Designing a minibinder against the IS66 accessory protein TnpB

The target was TnpB, an accessory protein of IS66 family insertion sequence elements, from the Bacteroidota/Chlorobiota group. The sequence used may represent one domain.

Target sequence: MIGFNSQQKYYLHVEPVDMRKGLHSLCGVVRNELESEPTDGNVYIFFSRSYQTVKMLVWDKDGFVVYGKWLARGRFEKITSAIAEKKYELTYHYLIMLLSGVSLIGVKQRPRYKLN

The site centred on a target strand flanked by helices and loops. A 91-residue minibinder paired its third strand with it, while the binder's first and third helices contacted the surrounding surface.

Starting binder: ELDILVSWLDLDEDEADFFVIIATKTGQRRYWASKKDFPKVLKKVKRLAGDDIDEIIFVVSTNGDFDDDVDDIFEELFEVLRKLKKKKKKK

Modelled complex:
């Protein structure tokens, strides 16, 4: 079981990516462009070119988890305008801002008909 | 404001779990489905395109192996999101 917390490291792929990339393609980006192992337990973060979509990829020992968020209005704030590296470590504080009140702690498998 | 609890699931070797939250001005809708049932969730997302959607959050957990079906599901979801944005621009 995994959640996002202050103990994990959060790495941004500085260049935007095509959000049509699947999990295999994103793993390739982590390996080849960020020179990192996508299974290392750290969280890898990708923005769309428009900055309206974010994806986060993390390996749990049971498999990969992908979190995605799409904004109907507005854009995520671009934080990489002065960065030359391909990989940039984000603060946990910034991650909390990205999640905007979503908690990943304690969620269990739920029946398909649960509505609130 | 979105208020959700999400946990990563123990998956069977050939299964993936999908969790989708659709936030509108009037509230949130939450869907939880296996890979084989996700097309039903996607139909509900498409029907909600007429509502004033503010954001969509999706979480996918896999059992370490990917197949084309998981990638196809992501592509189909992305197509729905693209169409929603296009409709808003027309208005």
């Amino acid at each position: 079981m995994i959640g996002f917390n202050s103990q994990q490291k959060y790495y941004l792929h500085v260049e935007p990516v095509d959000m049509r990339k699947g999990l295999h393609s994103l793993c390739g980006v982590v390996r080849n462009e960020l020179e990192s192992e996508p299974t290392d337990g750290n969280v890898y973060i990708f923005f769309s070119r428009s900055y309206q979509t974010v994806k986060m990829l993390v390996w749990d020992k049971d498999g990969f988890v992908v979190y995605g968020k799409w904004l109907a209005r507005g854009r995520f704030e671009k934080i990489t305008s002065a960065i030359a590296e391909k990989k940039y470590e984000l603060t946990y504080h910034y991650l909390i801002m990205l999640l905007s009140g979503v908690s990943l702690i304690g969620v269990k498998q739920r029946p398909r008909y649960k509505l609130n | 404001e979105l208020d959700i609890l999400v946990s990563w699931l123990d998956l069977d070797e050939d299964e993936a779990d999908f969790f989708v939250i659709i936030a509108t001005k009037t509230g949130q809708r939450r869907y939880w489905a296996s890979k084989k049932d996700f097309p039903k969730v996607l139909k509900k997302v498409k029907r909600l395109a007429g509502d004033d959607i503010d954001e969509i959050i999706f979480v996918v957990s896999t059992n370490g192996d990917f197949d084309d079906d998981v990638d196809d599901i992501f592509e189909e979801l992305f197509e729905v999101l693209r169409k929603l944005k296009k409709k808003k621009k027309k208005k």

All structures and outcomes were computed rather than measured, with the effect of each change inferred from a model's assessment of the predicted interface. Each variant was made from the best design so far, the incumbent. Residues belong to the binder unless labelled as target residues.

1. I53F+F74M+E75D changed a loop residue that grazed target W70, A72 and R73, and two third-helix residues: F74, against target L23 and V66, and E75, against target R20. The variant underperformed in silico and was dropped. No reliable complex emerged, possibly because flexible methionine replaced the aromatic packing poorly, although no edit was tested alone.

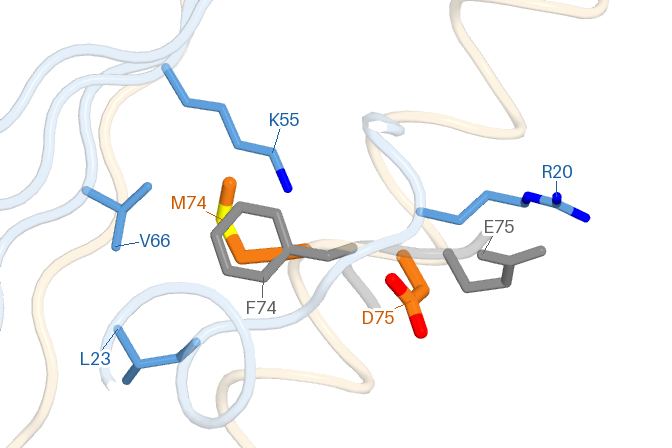
F74M+E75D is shown with old side chains in gray, new ones in orange, and target R20, L23, K55 and V66 in blue. Dashes in these pictures mark polar contacts in a single prediction; the text goes by what most predictions agree on, which may be fewer bonds.

2. In D37E+S61A+F66E+L81M, the main contacts involved were those of F66 with target L23, H24, C27 and F64, and of L81 with target W70. Predicted affinity was essentially unchanged, so the incumbent stayed. M81 kept its contact, while E66 retained target C27 and formed a salt bridge with target R31, perhaps offsetting the lost packing.

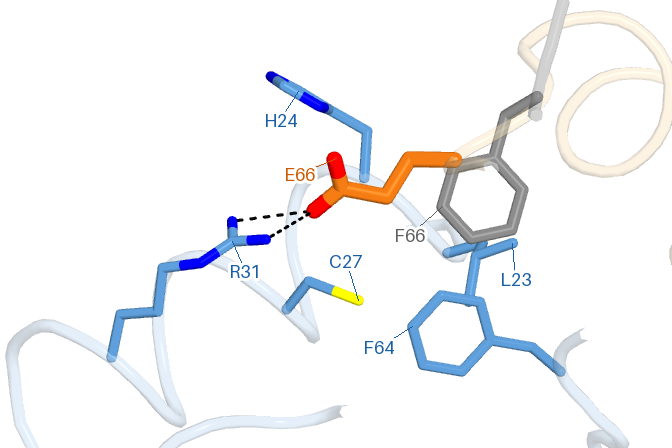
F66E is shown with target L23, H24, C27, R31 and F64.

3. S7F+W8T+Y31D+W32Y altered the first helix and second strand. S7 and W32 had contacted target K108, W8 target I2, V65 and L104, and Y31 target L115. The predicted effect was negative. The binder could not be placed with confidence, plausibly because the starting pose relied on the broad surfaces of the replaced aromatic rings.

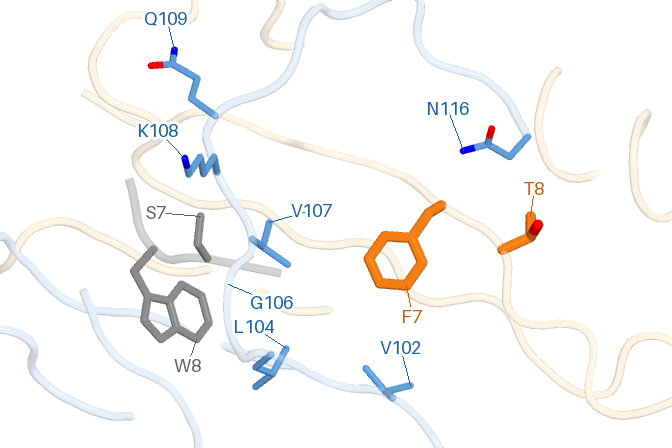
S7F+W8T is overlaid on the earlier pose with target L104, V107 and K108.

4. D3Y+I4F+D10E+I56R replaced two non-contacting aspartates, I4 against target V102, and strand residue I56, which packed and paired backbones with target W70. Predicted affinity decreased. The binding mode became uncertain, and charged arginine may have been ill suited to a hydrophobic strand position.

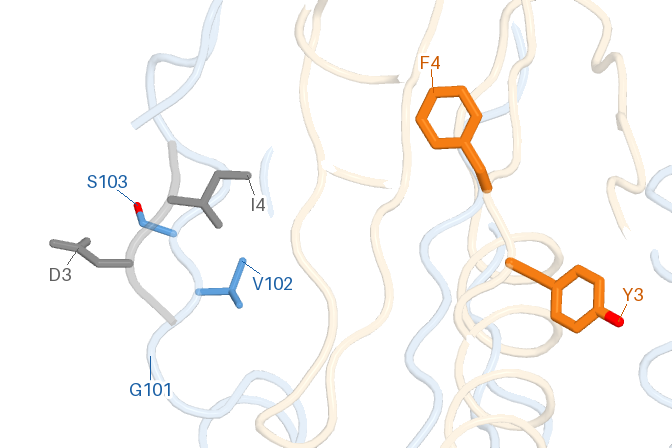
D3Y+I4F is overlaid on the earlier pose with target G101, V102 and S103.

5. W32P+F66Y changed the tryptophan against target K108 and the loop phenylalanine against target L23, H24, C27 and F64. The predicted effect was neutral, and neither edit was kept. In a shifted pose, P32 made no lasting contact and Y66 packed only against target L23, suggesting that neither original side chain was essential.

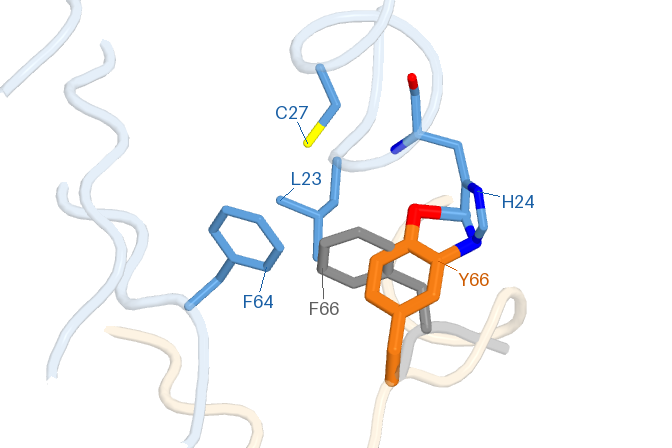
F66Y appears with target L23, H24, C27 and F64.

6. Q28H+E55D+E75K involved non-contacting Q28, E55, which formed a salt bridge with target K69 and touched target L71, and E75 beside target R20. The variant was expected to be a weaker binder. It had no dependable pose. Aspartate may have been too short for the salt bridge, or lysine may have repelled the target arginine.

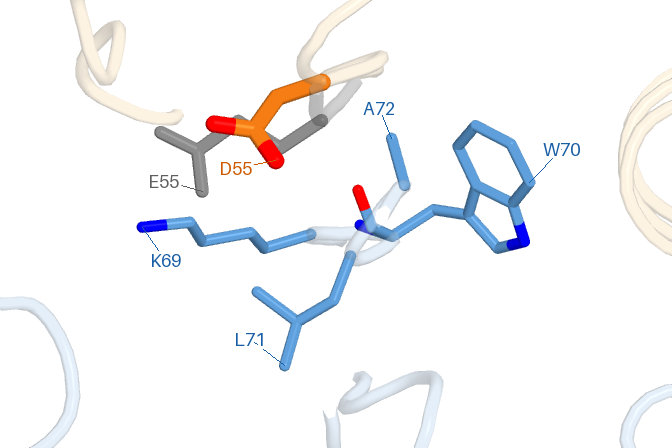
E55D is drawn with target K69, W70, L71 and A72.

7. W32D+I56Y+G64V replaced the partners of target K108 and W70, and a loop glycine that brushed target W59, D62 and G63. It underperformed the starting design in silico. No convincing complex formed, perhaps because tyrosine crowded the strand or valine restricted the loop.

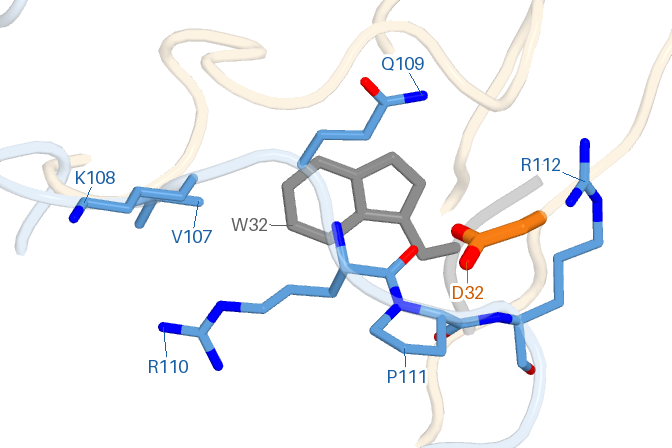
W32D is overlaid on the earlier pose with target K108, Q109 and R110.

8. D54L+V59I edited the third strand, where D54 paired backbones with target A72 and formed a salt bridge with target R73, and V59 touched target Y67. Predicted affinity increased, and this variant became the incumbent. The backbone bond and tyrosine contact survived a shift in pose. Target R73 lost its salt bridges to binder positions 52 and 54, but also its unfavorable closeness to binder K88. That relief or the added hydrophobic bulk may have helped.

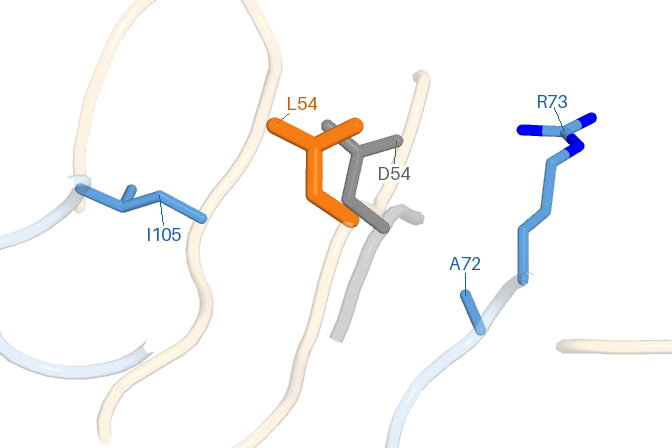
D54L is shown with target A72, R73 and I105.

9. D3E+F58L+I59L changed non-contacting D3 and the strand residues against target G68 and Y67. The variant outperformed the incumbent in silico and replaced it. L58 kept its backbone bond and reached target W70, while L59 touched target V65 and Y67. F74 gained target K55 and Y67, and F78 gained target W70, so the reshaped strand may have let the third helix settle closer.

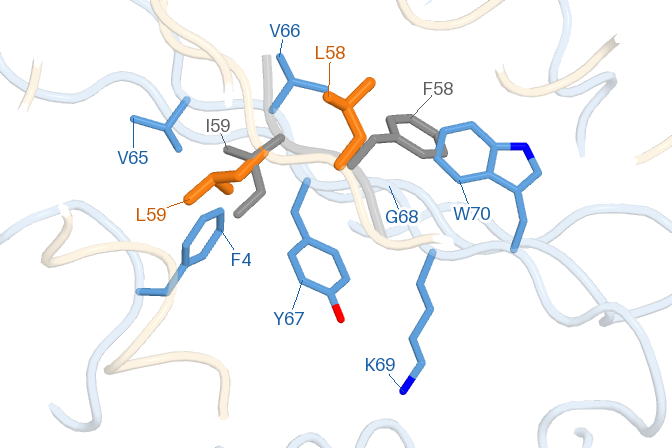
F58L+I59L appears with target V65, Y67, G68 and W70.

10. S61K replaced a strand serine in glancing contact with target F64 and V65. The predicted effect was positive, and the edit was carried forward. The pose shifted, but lysine made the same faint contacts, which did not explain the gain. Attraction to nearby target D60 and D62 was one possibility.

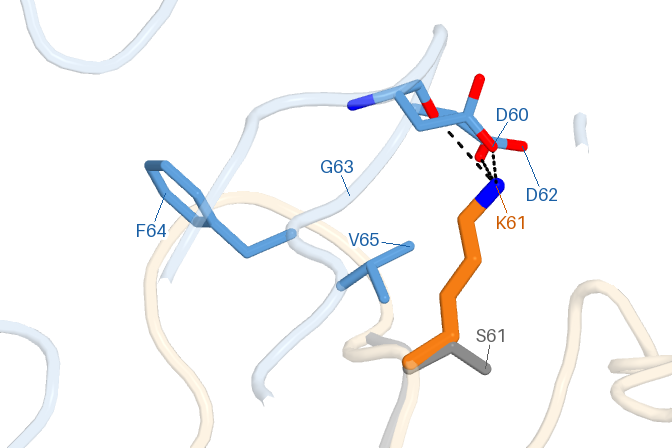
S61K is drawn with target D60, D62, F64 and V65.

11. E3F+L59F+V60E+E75A changed two glutamates that now lacked stable contacts, L59 against target Y67, and V60, backbone-paired with target V66. Predicted affinity decreased sharply. The model found no trustworthy arrangement, possibly because a charge and a bulky ring disrupted the hydrophobic middle of the strand.

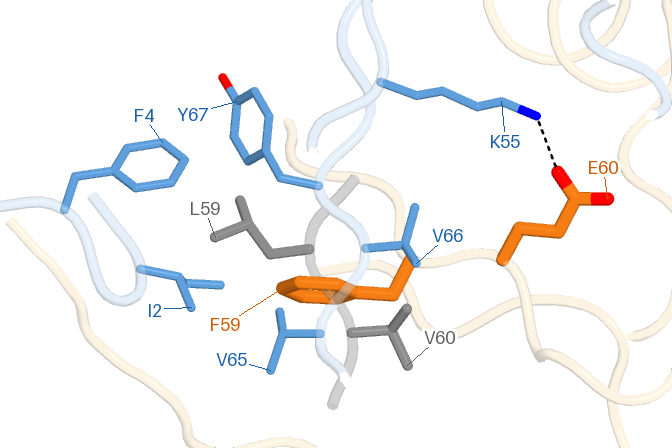
L59F+V60E is shown with target K55, V65, V66 and Y67.

12. I57V+L59I+V60A+E75N revisited positions 59, 60 and 75 and shortened I57, which lay against target Y67 and K69. This variant was expected to be a stronger binder and became the incumbent. The edited strand residues kept their contacts, N75 grazed target M19 and R20, and L2 gained target S100. Compact nonpolar side chains may have improved the fit, though no single edit could be credited.

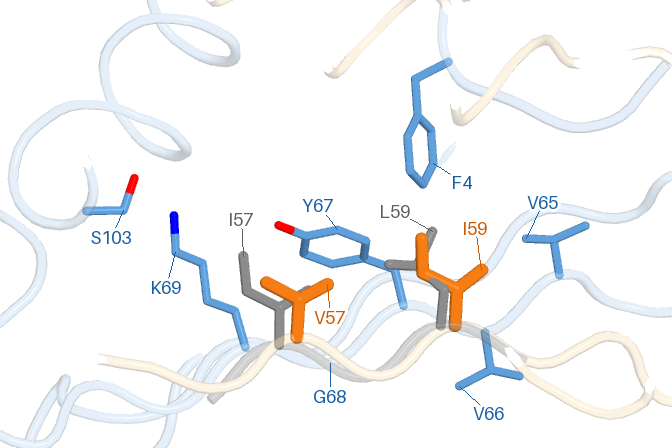
I57V+L59I appears with target V65, Y67 and K69.

13. T62I+G64P+K87E altered non-contacting K87 and the loop after the strand. T62 had touched target L23 and hydrogen-bonded to the target F64 backbone through both backbone and side chain, while G64 paired with target D62. The predicted effect was negative. I62 added packing against target V66, and P64 reached target H24, W59 and F64. This apparently failed to repay the lost hydroxyl bond and glycine pairing.

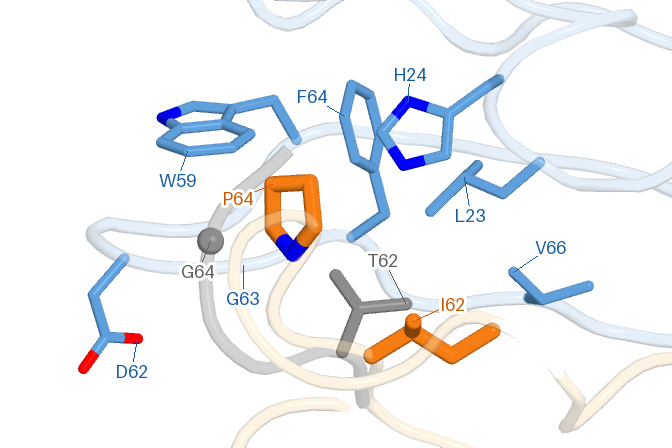
T62I+G64P is drawn with target L23, H24, W59 and F64.

14. P39R+T62I+N63K combined the same threonine edit with changes at non-contacting P39 and at N63, which skimmed target D62. The combination underperformed in silico. K63 formed a salt bridge with target D62, but I62 again lacked the side-chain bond to target F64, a likely cost.

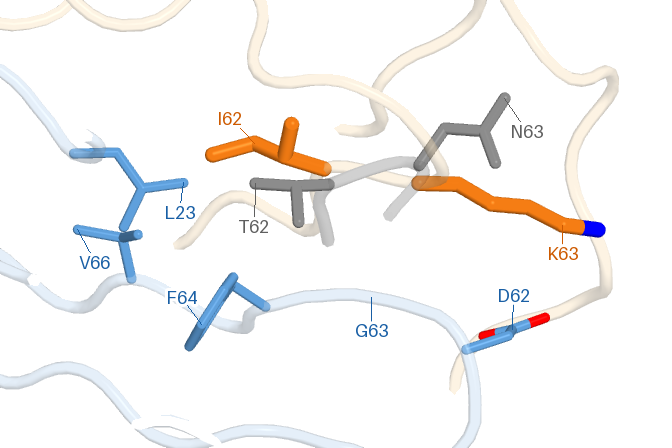
T62I+N63K is shown with target L23, D62 and F64.

15. L58V shortened a strand residue whose backbone paired with target G68. Predicted affinity stayed about level, and leucine was retained. Valine preserved the pairing, suggesting that either aliphatic side chain could support it.

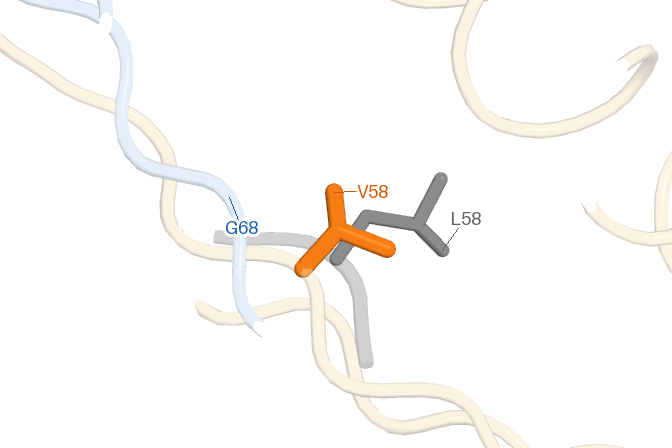
L58V appears with target G68.

16. L9F+D10E+L58E+F74L changed the first-helix partners of target F4 and M1, the strand partner of target G68, and the ring against target K55, V66 and Y67. The predicted effect was strongly negative. No credible pose remained. A charge in the paired strand and the loss of aromatic packing were both plausible causes.

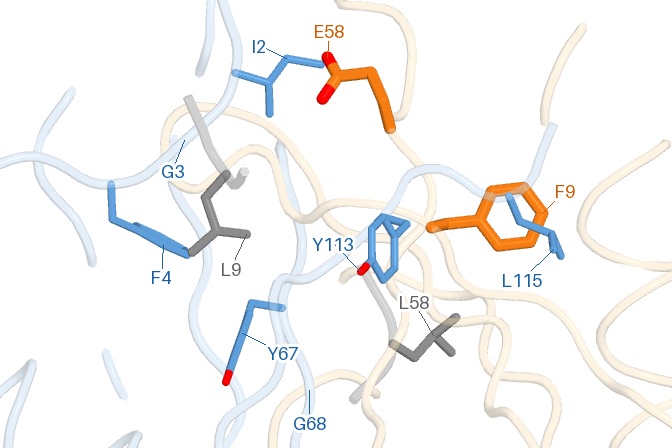
L9F+L58E is overlaid on the earlier pose with target F4, Y67 and G68.

17. D65E lengthened a loop residue resting on target W59. It performed much like the incumbent in silico and was not adopted. E65 added a salt bridge with target R31 and packing against target T39 and F64, but approached target E37, whose like charge may have cancelled the benefit.

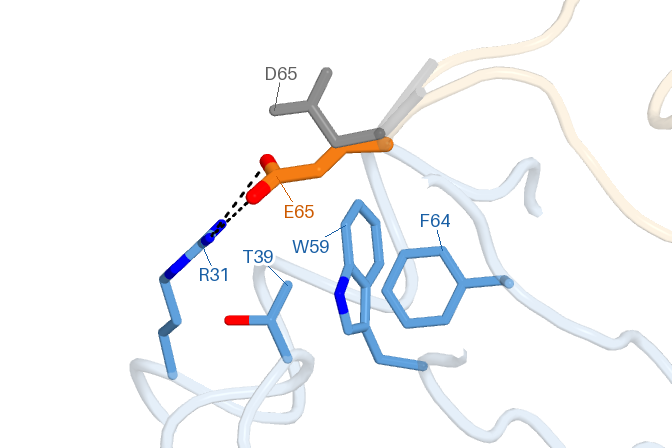
D65E is drawn with target R31, T39, W59 and F64.

18. E15K+T62I+F78L changed non-contacting E15, the threonine bonded to target F64, and F78 against target T53 and W70. Predicted affinity decreased. L78 kept only target W70, and I62 lost the hydroxyl bond. Every variant carrying T62I had underperformed, implicating that bond, although the edit was never isolated.

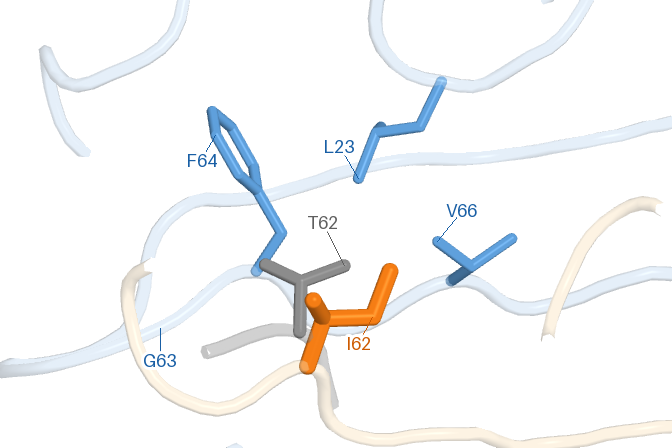
T62I is shown with target L23, G63, F64 and V66.

The best design was variant 12, which was expected to be a far stronger binder than the start. It carried D3E+D54L+I57V+F58L+V59I+V60A+S61K+E75N.

Final binder: ELEILVSWLDLDEDEADFFVIIATKTGQRRYWASKKDFPKVLKKVKRLAGDDILEIVLIAKTNGDFDDDVDDIFNELFEVLRKLKKKKKKK

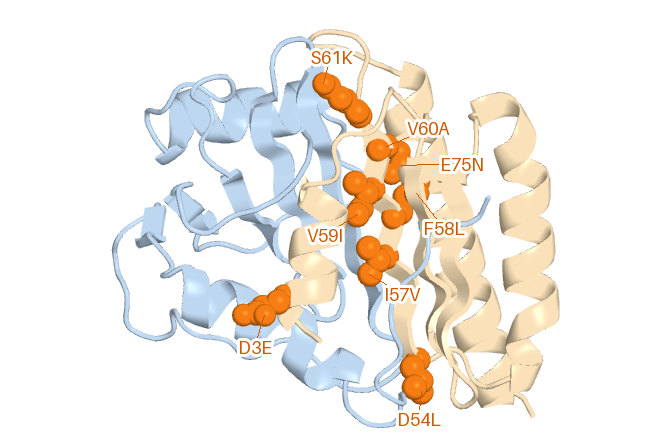
The final complex is shown with the target in pale blue, the binder in pale orange, and side chains that differ from the start as orange spheres.

The predictions favored a binder whose residues 54 to 62 paired backbones with target A72 through F64. Aliphatic side chains suited positions 54 and 56 to 60, with V57 and I59 against target Y67. Charges fitted where they had partners: E55 met target K69, and K61, the only improvement tested alone, formed salt bridges with target D60 and D62 in the final model. The favored loop kept the T62 hydroxyl and G64, while position 66 tolerated change. The third helix supplied aromatic F74 against target K55, V66 and Y67, and F78 and L81 against target W70, while the first helix laid nonpolar L2, V6 and L9 on target I96 and F4.

Judging from combined edits, the predictions disfavored charges at positions 56, 58 and 60, large rings at 56 and 59, loss of the T62 hydroxyl, and replacement of F74 or F78. An extra salt bridge did not by itself ensure higher predicted affinity.